The binder in this study covers a surface of helices and strands, with both nonpolar and charged side chains, on the IS21-like element helper ATPase IstB from Sediminispirochaeta.

Target sequence: EAFDLSWPKGGLTQKQFNELSNLAFIERRENIILLGPSGLGKTHLMTALGQKACLNGYTAYFISCLDLLERLQRSRDQGRLKNKLTWFGKPHVLLIDEVGYENLNSEQAALFFQLINTRYERGSIILTSNKTFGKWGEIMADDAVATATLDRLLHHSHVVSLKGDSYRMKDRMKIGAVGF

Starting minibinder, 74 residues: GDTLEQLKAKLKKAIKDYKRRNKKLLAKRKALKAKGGSEDILDAIDYVDVNIKNLKAGYLEYKAWLKARIKAAQ

In silico complex, binder last:
Amino acid sequence: EAFDLSWPKGGLTQKQFNELSNLAFIERRENIILLGPSGLGKTHLMTALGQKACLNGYTAYFISCLDLLERLQRSRDQGRLKNKLTWFGKPHVLLIDEVGYENLNSEQAALFFQLINTRYERGSIILTSNKTFGKWGEIMADDAVATATLDRLLHHSHVVSLKGDSYRMKDRMKIGAVGF
Amino acid sequence: GDTLEQLKAKLKKAIKDYKRRNKKLLAKRKALKAKGGSEDILDAIDYVDVNIKNLKAGYLEYKAWLKARIKAAQ
């Protein structure tokens, strides 16, 4: 059922929000990657998209990157990692805040990759990060893990950079779709 | 844009949809709490609680936006 696409949410203009807020990315199992310095409204925009998804009858789950990794690591230590990955695979949209605010050790990076791989082509992720993709080798403990993770994450994605100016979703969607 | 009558209809629908979805989530939460405190059940309750919170926050903002649009159209 169509939701009210005329409602702007999260401070975006109607035009900017319409391209993300028609929620087609959920049906296409595409990801949304929100990049930019802290304080520019990435978490607010992510939260707004998740709330709009809920109003349209989709399920959404919000979690910080570090809390996500803590839960995955605890479940792995208990021999229940596959069950927890399945649980995080259930929401139509998984919203992961603050990826890369702290660097990950090798175990955390592997767990993050496993989560991204679990959802690859099966569900949507919205995530926020204050690091450009060139810095993800540093975040993910090595360049090979970062490359593998970004390959999965970005293959079907919309990348949005928030720079304190107006939001340029159209240009970024074309760049960040298939073929990055 | 939306006419005054279209805005009023959207407000009615938003209220009805929120009540229906919120009621379903609360019922699911109650059923899960009755099953006990296993780790899987606690995860399921946390999932439902996050959705209750997000649904309510989205509803309140959307409702406020519709009411402001209705006031401006009168």
């Amino acid at each position: 059922e169509a939701f009210d696409l005329s409602w702007p949410k999260g401070g975006l203009t109607q035009k900017q929000f319409n391209e993300l807020s028609n929620l087609a990315f959920i049906e296409r199992r595409e990801n949304i990657i929100l990049l930019g310095p802290s304080g520019l409204g990435k978490t607010h925009l992510m939260t707004a998209l998740g709330q709009k998804a809920c109003l349209n009858g989709y399920t959404a789950y919000f979690i910080s990157c570090l809390d996500l990794l803590e839960r995955l690591q605890r479940s792995r230590d208990q021999g229940r990692l596959k069950n927890k990955l399945t649980w995080f695979g259930k929401p139509h949209v998984l919203l992961i805040d603050e990826v890369g605010y702290e660097n990950l050790n090798s175990e955390q990076a592997a767990l993050f990759f496993q989560l991204i791989n679990t959802r690859y082509e099966r569900g949507s992720i919205i995530l926020t990060s204050n690091k450009t993709f060139g810095k993800w080798g540093e975040i993910m403990a090595d360049d090979a893990v970062a490359t593998a993770t970004l390959d999965r994450l970005l293959h079907h994605s919309h990348v949005v950079s928030l720079k304190g100016d107006s939001y340029r979703m159209k240009d970024r969607m074309k760049i960040g779709a298939v073929g990055f | 844009g939306d006419t005054l009558e279209q805005l009023k209809a959207k407000l009615k629908k938003a209220i009805k949809d929120y009540k229906r979805r919120n009621k379903k989530l609360l019922a699911k939460r109650k059923a899960l709490k009755a099953k006990g405190g296993s780790e899987d059940i606690l995860d399921a309750i946390d999932y439902v609680d996050v959705n209750i919170k997000n649904l309510k926050a989205g509803y309140l903002e959307y409702k406020a936006w519709l009411k402001a649009r209705i006031k401006a159209a009168q």

All structures and binding outcomes here come from computation, and none from experiment. Each variant is compared with the template, the best design so far. The first template is the starting design, which has no reliable placement on the target.

## Variant 1

What does D43L, an acid-to-leucine replacement in binder helix 2, do?

Prediction: Computed binding goes down. Neither design can be placed reliably, so contacts offer no explanation.

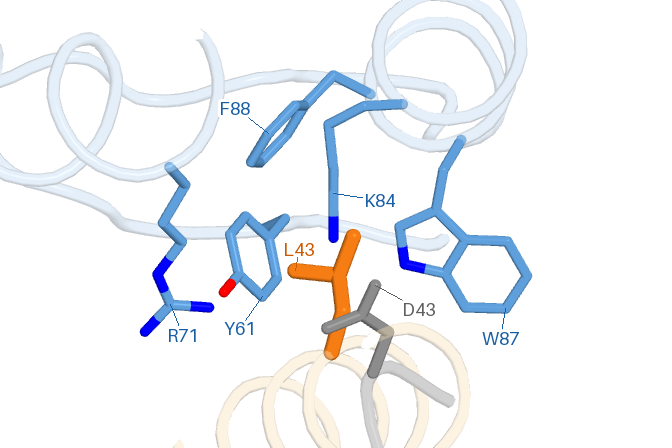
D43L near target Y61, R71, K84 and W87, with the old side chain gray, the new one orange and target residues blue. Here and below, any dashes link polar atoms that lie close in one sampled model; a bond that most other predictions lack is treated as absent in the text.

## Variant 2

What about R21A in helix 1, with L55W, A57T and E61M in helix 2?

Prediction: Together they lower computed binding. The binder's placement stays uncertain, and no single replacement can be blamed.

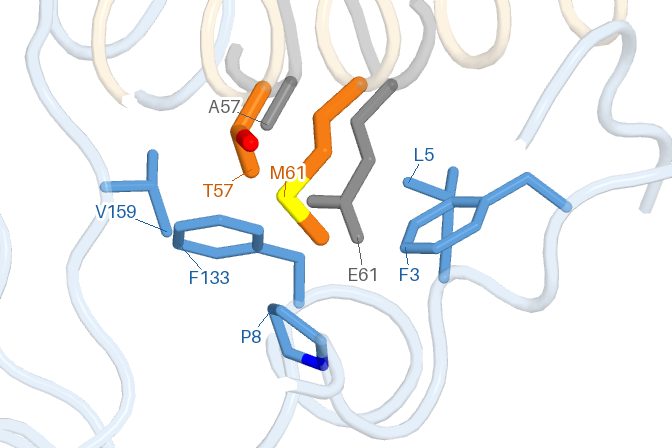
E61M and A57T near target F3, L5 and P8, with the old binder laid onto the new pose.

## Variant 3

How does the binder fare with K13R in helix 1, plus A57M, Y62V and W65R in helix 2?

Prediction: Computed binding is about the same. Two aromatic rings are gone, but there is no dependable interface to interpret.

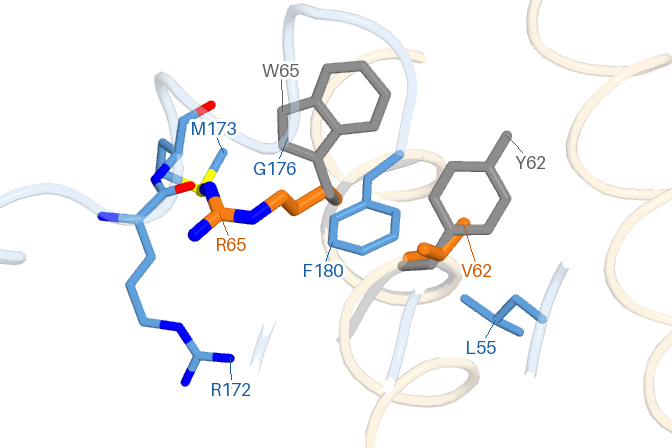
W65R and Y62V near target L55, M173 and F180, with the old binder laid onto the new pose.

## Variant 4

What follows from K10Y in helix 1 and D40E, N51L and L66T in helix 2?

Prediction: Computed binding falls. With the binder's position still unresolved, the cause is unclear.

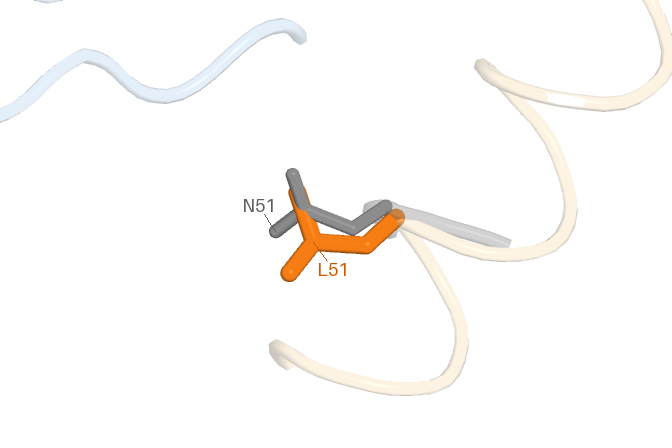
N51L, with the old binder laid onto the new pose and no target residue close enough to draw.

## Variant 5

What happens when E61A shortens a side chain in helix 2?

Prediction: Computed binding goes up, and this becomes the template. The binder now has a defined position, with its A61 against target I175. A methyl group probably suits that nonpolar neighbour better than a long, charged glutamate.

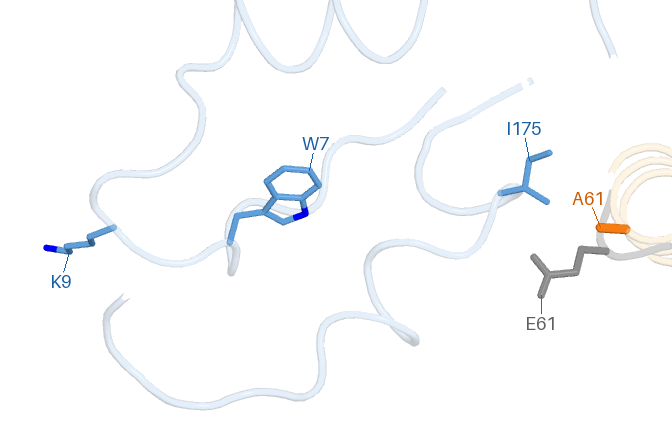
E61A with target W7, K9 and I175.

## Variant 6

How do R21Q, N54T, G58W and A61F act together?

Prediction: Computed binding drops sharply, and the placement becomes unreliable. In the template, binder R21 hydrogen-bonds to the backbone of target L55, and binder N54 to target Q51. Binder G58 and A61 lie beside target I175. Lost hydrogen bonds or crowding by the new rings could each contribute.

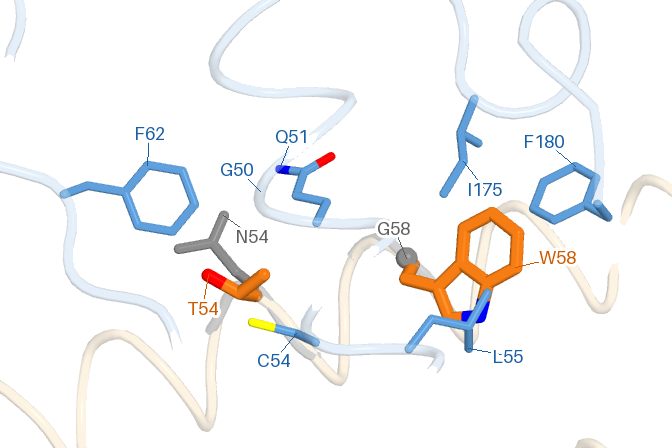
N54T and G58W near target Q51, L55, F62 and I175, with the variant laid onto the template's pose.

## Variant 7

What does G58L do alone in helix 2?

Prediction: It sends computed binding far down. Binder G58 only grazes target L55 and I175, and with leucine no clear pose remains. The helix may pass too close to the target here to admit a bulky side chain.

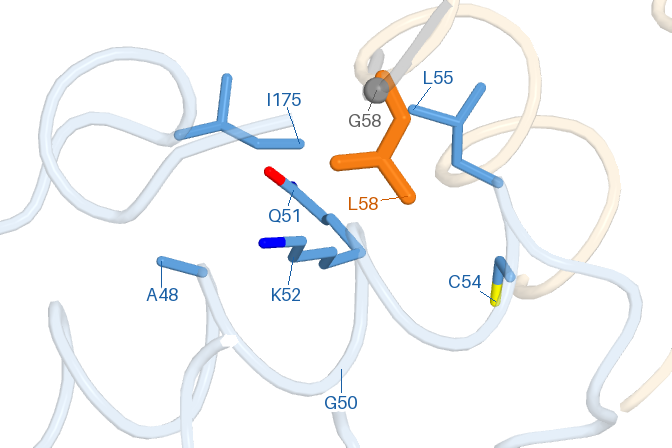
G58L near target Q51, L55 and I175, with the variant laid onto the template's pose.

## Variant 8

What if D46R reverses a charge in helix 2?

Prediction: Computed binding goes down. Binder D46 hydrogen-bonds to target Y61 and forms a salt bridge with target R71, whereas the variant cannot be placed with confidence. Repulsion between the two arginines is a plausible cause.

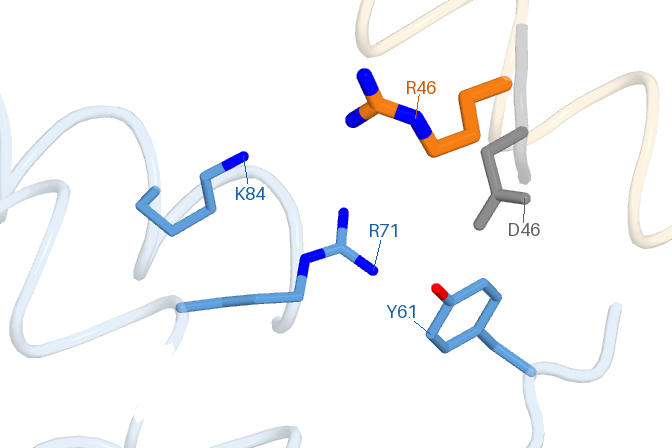
D46R with target Y61, R71 and K84.

## Variant 9

Where do V50S, N51L, A61E and Y62A, all in helix 2, lead?

Prediction: There is a large fall in computed binding, with no settled pose. In the template, binder V50 rests on target Y61 and F62, binder N51 hydrogen-bonds to the backbone of target A60, and binder Y62 meets target L55 and F180. All three change while glutamate returns to position 61, so their effects cannot be separated.

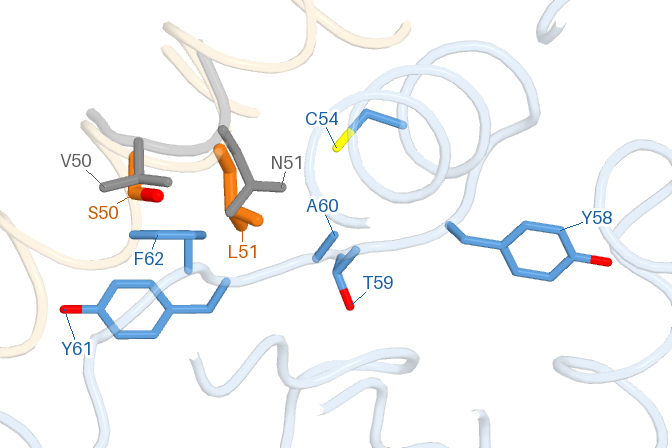
N51L and V50S with target T59, A60, Y61 and F62.

## Variant 10

What is the effect of D43G?

Prediction: Computed binding falls steeply. Binder D43 forms salt bridges with target R71 and K84, and with glycine the placement is uncertain. Leucine also fares worse here, suggesting that the negative charge matters, though glycine may loosen the helix too.

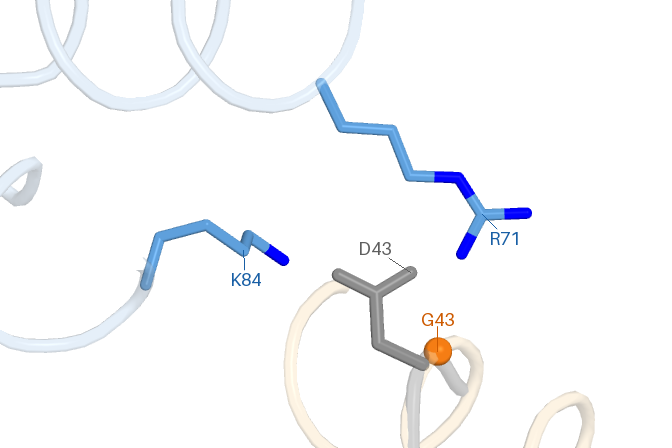
D43G near target R71 and K84, with the variant laid onto the template's pose.

## Variant 11

What comes of D46F, N51L, G58V and Y62F?

Prediction: Computed binding goes down a long way, leaving no trustworthy pose. The binder gives up the polar groups that reach target Y61, R71 and A60, adds bulk at its position 58 and loses a hydroxyl at 62. Any of these may matter.

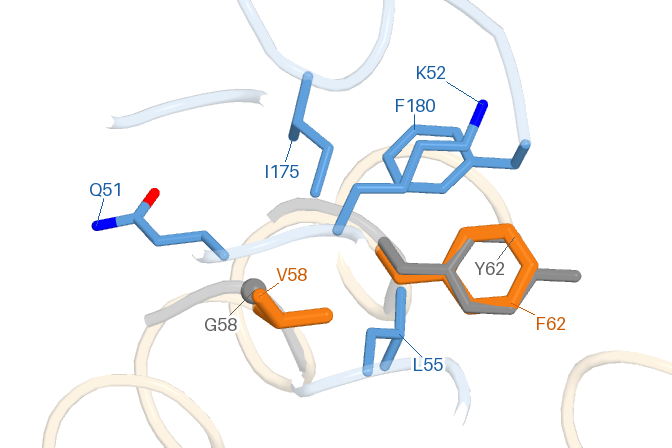
G58V and Y62F near target L55, I175 and F180, with the variant laid onto the template's pose.

## Variant 12

How does the design respond to R21S in helix 1?

Prediction: Computed binding is much lower, and the pose is in doubt. Binder R21 hydrogen-bonds to the backbone of target L55 and lies against target G57. Serine is probably too short to span that distance.

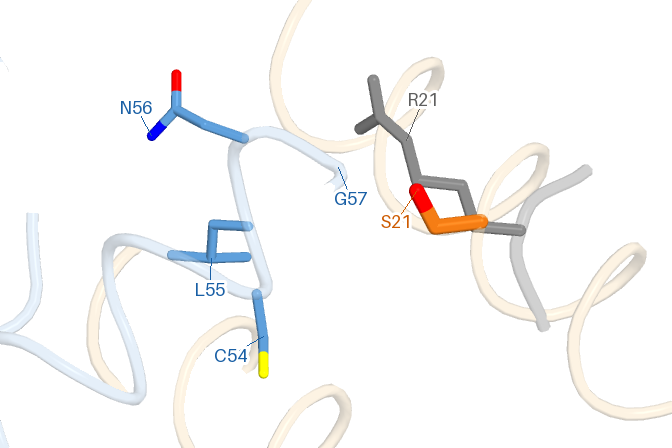
R21S with target C54, L55, N56 and G57.

## Variant 13

And what of R21K, N51M, N54V and A61L?

Prediction: This set takes computed binding far down, with no firm placement. Three binder side chains that hydrogen-bond to target L55, A60 and Q51 change at once, and the alanine beside target I175 becomes a bulkier leucine. Whether lysine alone could stand in for arginine remains open.

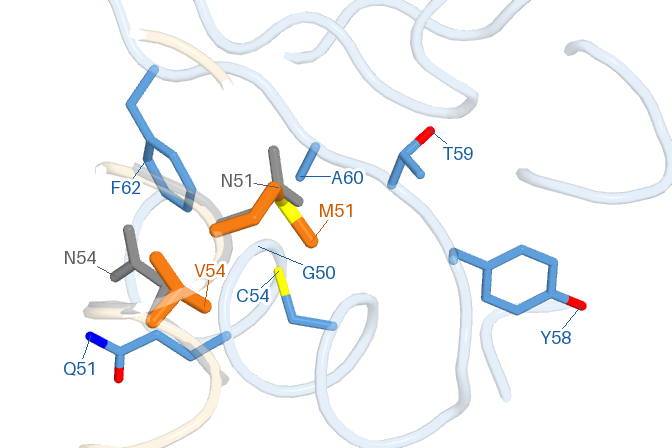
N54V and N51M near target Q51, T59, A60 and F62, with the variant laid onto the template's pose.

## Variant 14

What if A44D puts an acid into helix 2?

Prediction: Computed binding goes up sharply, and A44D joins E61A in the template. Binder A44 simply touches target W87, while D44 hydrogen-bonds to it and forms a salt bridge with target K90. The carboxylate seems well matched to the indole NH and the lysine's positive charge. Elsewhere, binder D43, N51 and A57 gain contacts with target W87, T59 and Q51, respectively.

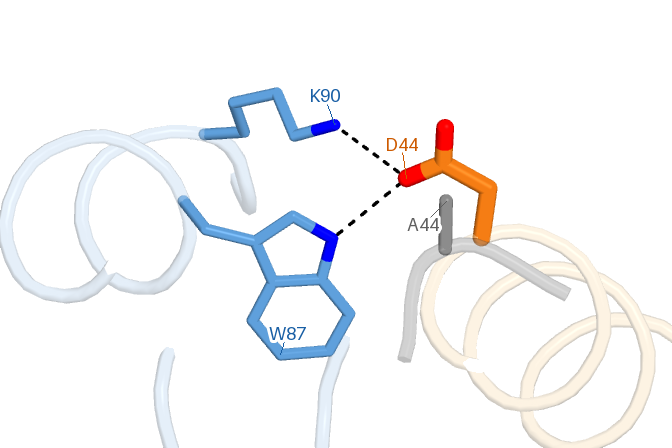
A44D with target W87 and K90.

## Variant 15

What does W65Y, one aromatic for another in helix 2, bring?

Prediction: Computed binding holds about level. Binder W65 lies against target A2 and F3, while Y65 meets target F180 instead, apparently an even trade. The template keeps tryptophan.

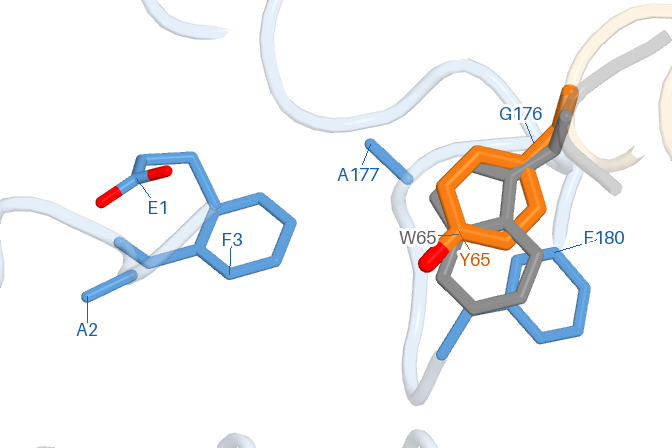
W65Y with target A2, F3 and F180.

## Variant 16

How do D49E, N54F, A57K and W65Y, all in helix 2, fare together?

Prediction: Computed binding rises, and all four enter the template. Binder N54 hydrogen-bonds to target Q51 and touches target F62, whereas F54 nestles among target T47, G50, Q51, C54, A60 and L95. Burying the ring may outweigh the lost hydrogen bond, but no variant isolates it.

Binder position 49 has no lasting contact before or after, position 57 stays against target Q51, and Y65 again meets target F180. Binder R21 leaves target G57 and gains a hydrogen bond to the backbone of target C54, while binder Y47 picks up target K90.

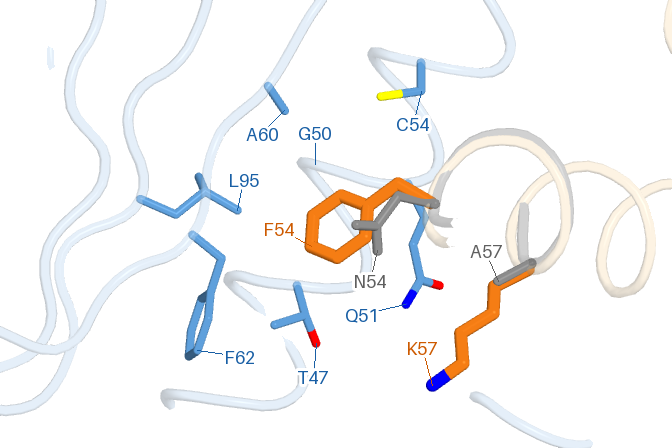
N54F and A57K with target T47, G50, Q51, C54, A60 and L95.

## Variant 17

What happens with Y47R in helix 2?

Prediction: Computed binding is essentially unchanged, and the template stays. Binder Y47 hydrogen-bonds to target T59 and lies against target Y61, W87, K90 and P91. Arginine keeps the contacts with Y61, W87 and K90 and hydrogen-bonds to the W87 backbone, but brings its positive charge near K90. Binder D44 loses its salt bridge, and binder R21 its bond to target C54. The contacts do not explain why this costs so little.

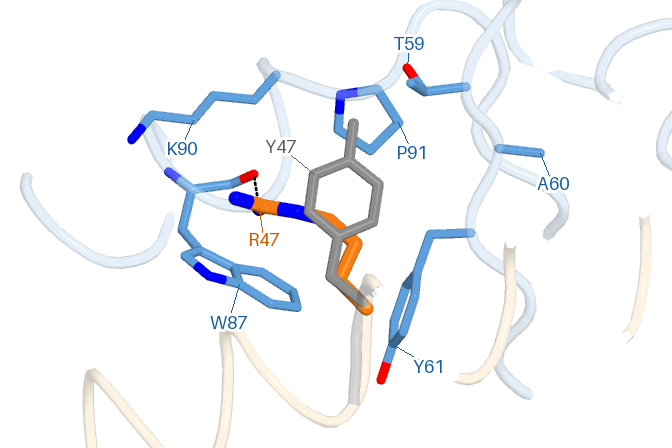
Y47R with target T59, Y61, W87, K90 and P91.

## What this target wants

The best design is variant 16, carrying A44D, D49E, N54F, A57K, E61A and W65Y, with computed binding far above that of the start.

Final sequence: GDTLEQLKAKLKKAIKDYKRRNKKLLAKRKALKAKGGSEDILDDIDYVEVNIKFLKKGYLAYKAYLKARIKAAQ

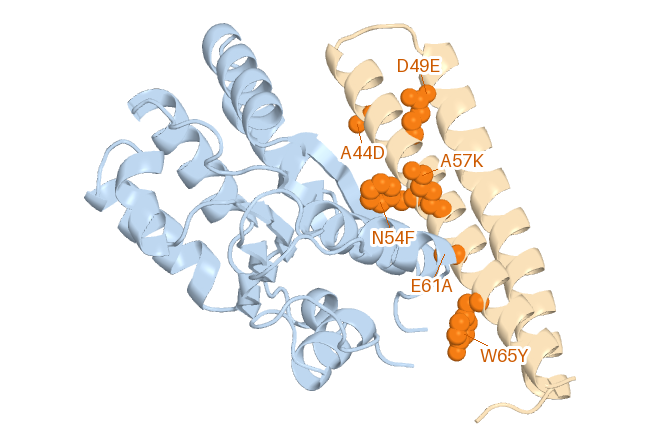
The final complex, with the target pale blue, the binder pale orange and side chains that differ from the start as orange spheres.

The predictions favor an acidic beginning to helix 2, facing the target's basic residues. Binder E39 pairs with target R74, D40 with target R80, D43 with target R71 and K84, and D44 with target K90, while binder D46 hydrogen-bonds to target Y61. Single replacements support aspartate at 43, 44 and 46.

Further along, the favored binder sets Y47 and V50 against target Y61, F54 into a largely nonpolar patch, and Y62 and Y65 against target F180. Arginine at 47 and tryptophan at 65 do about as well. Binder N51 and the long R21 from helix 1 supply hydrogen bonds to the target's backbone.

The predictions also favor small residues, glycine and alanine, at binder positions 58 and 61. They argue against bulk at 58, glutamate at 61, a short side chain at 21, and removing the acids at 43 or 46.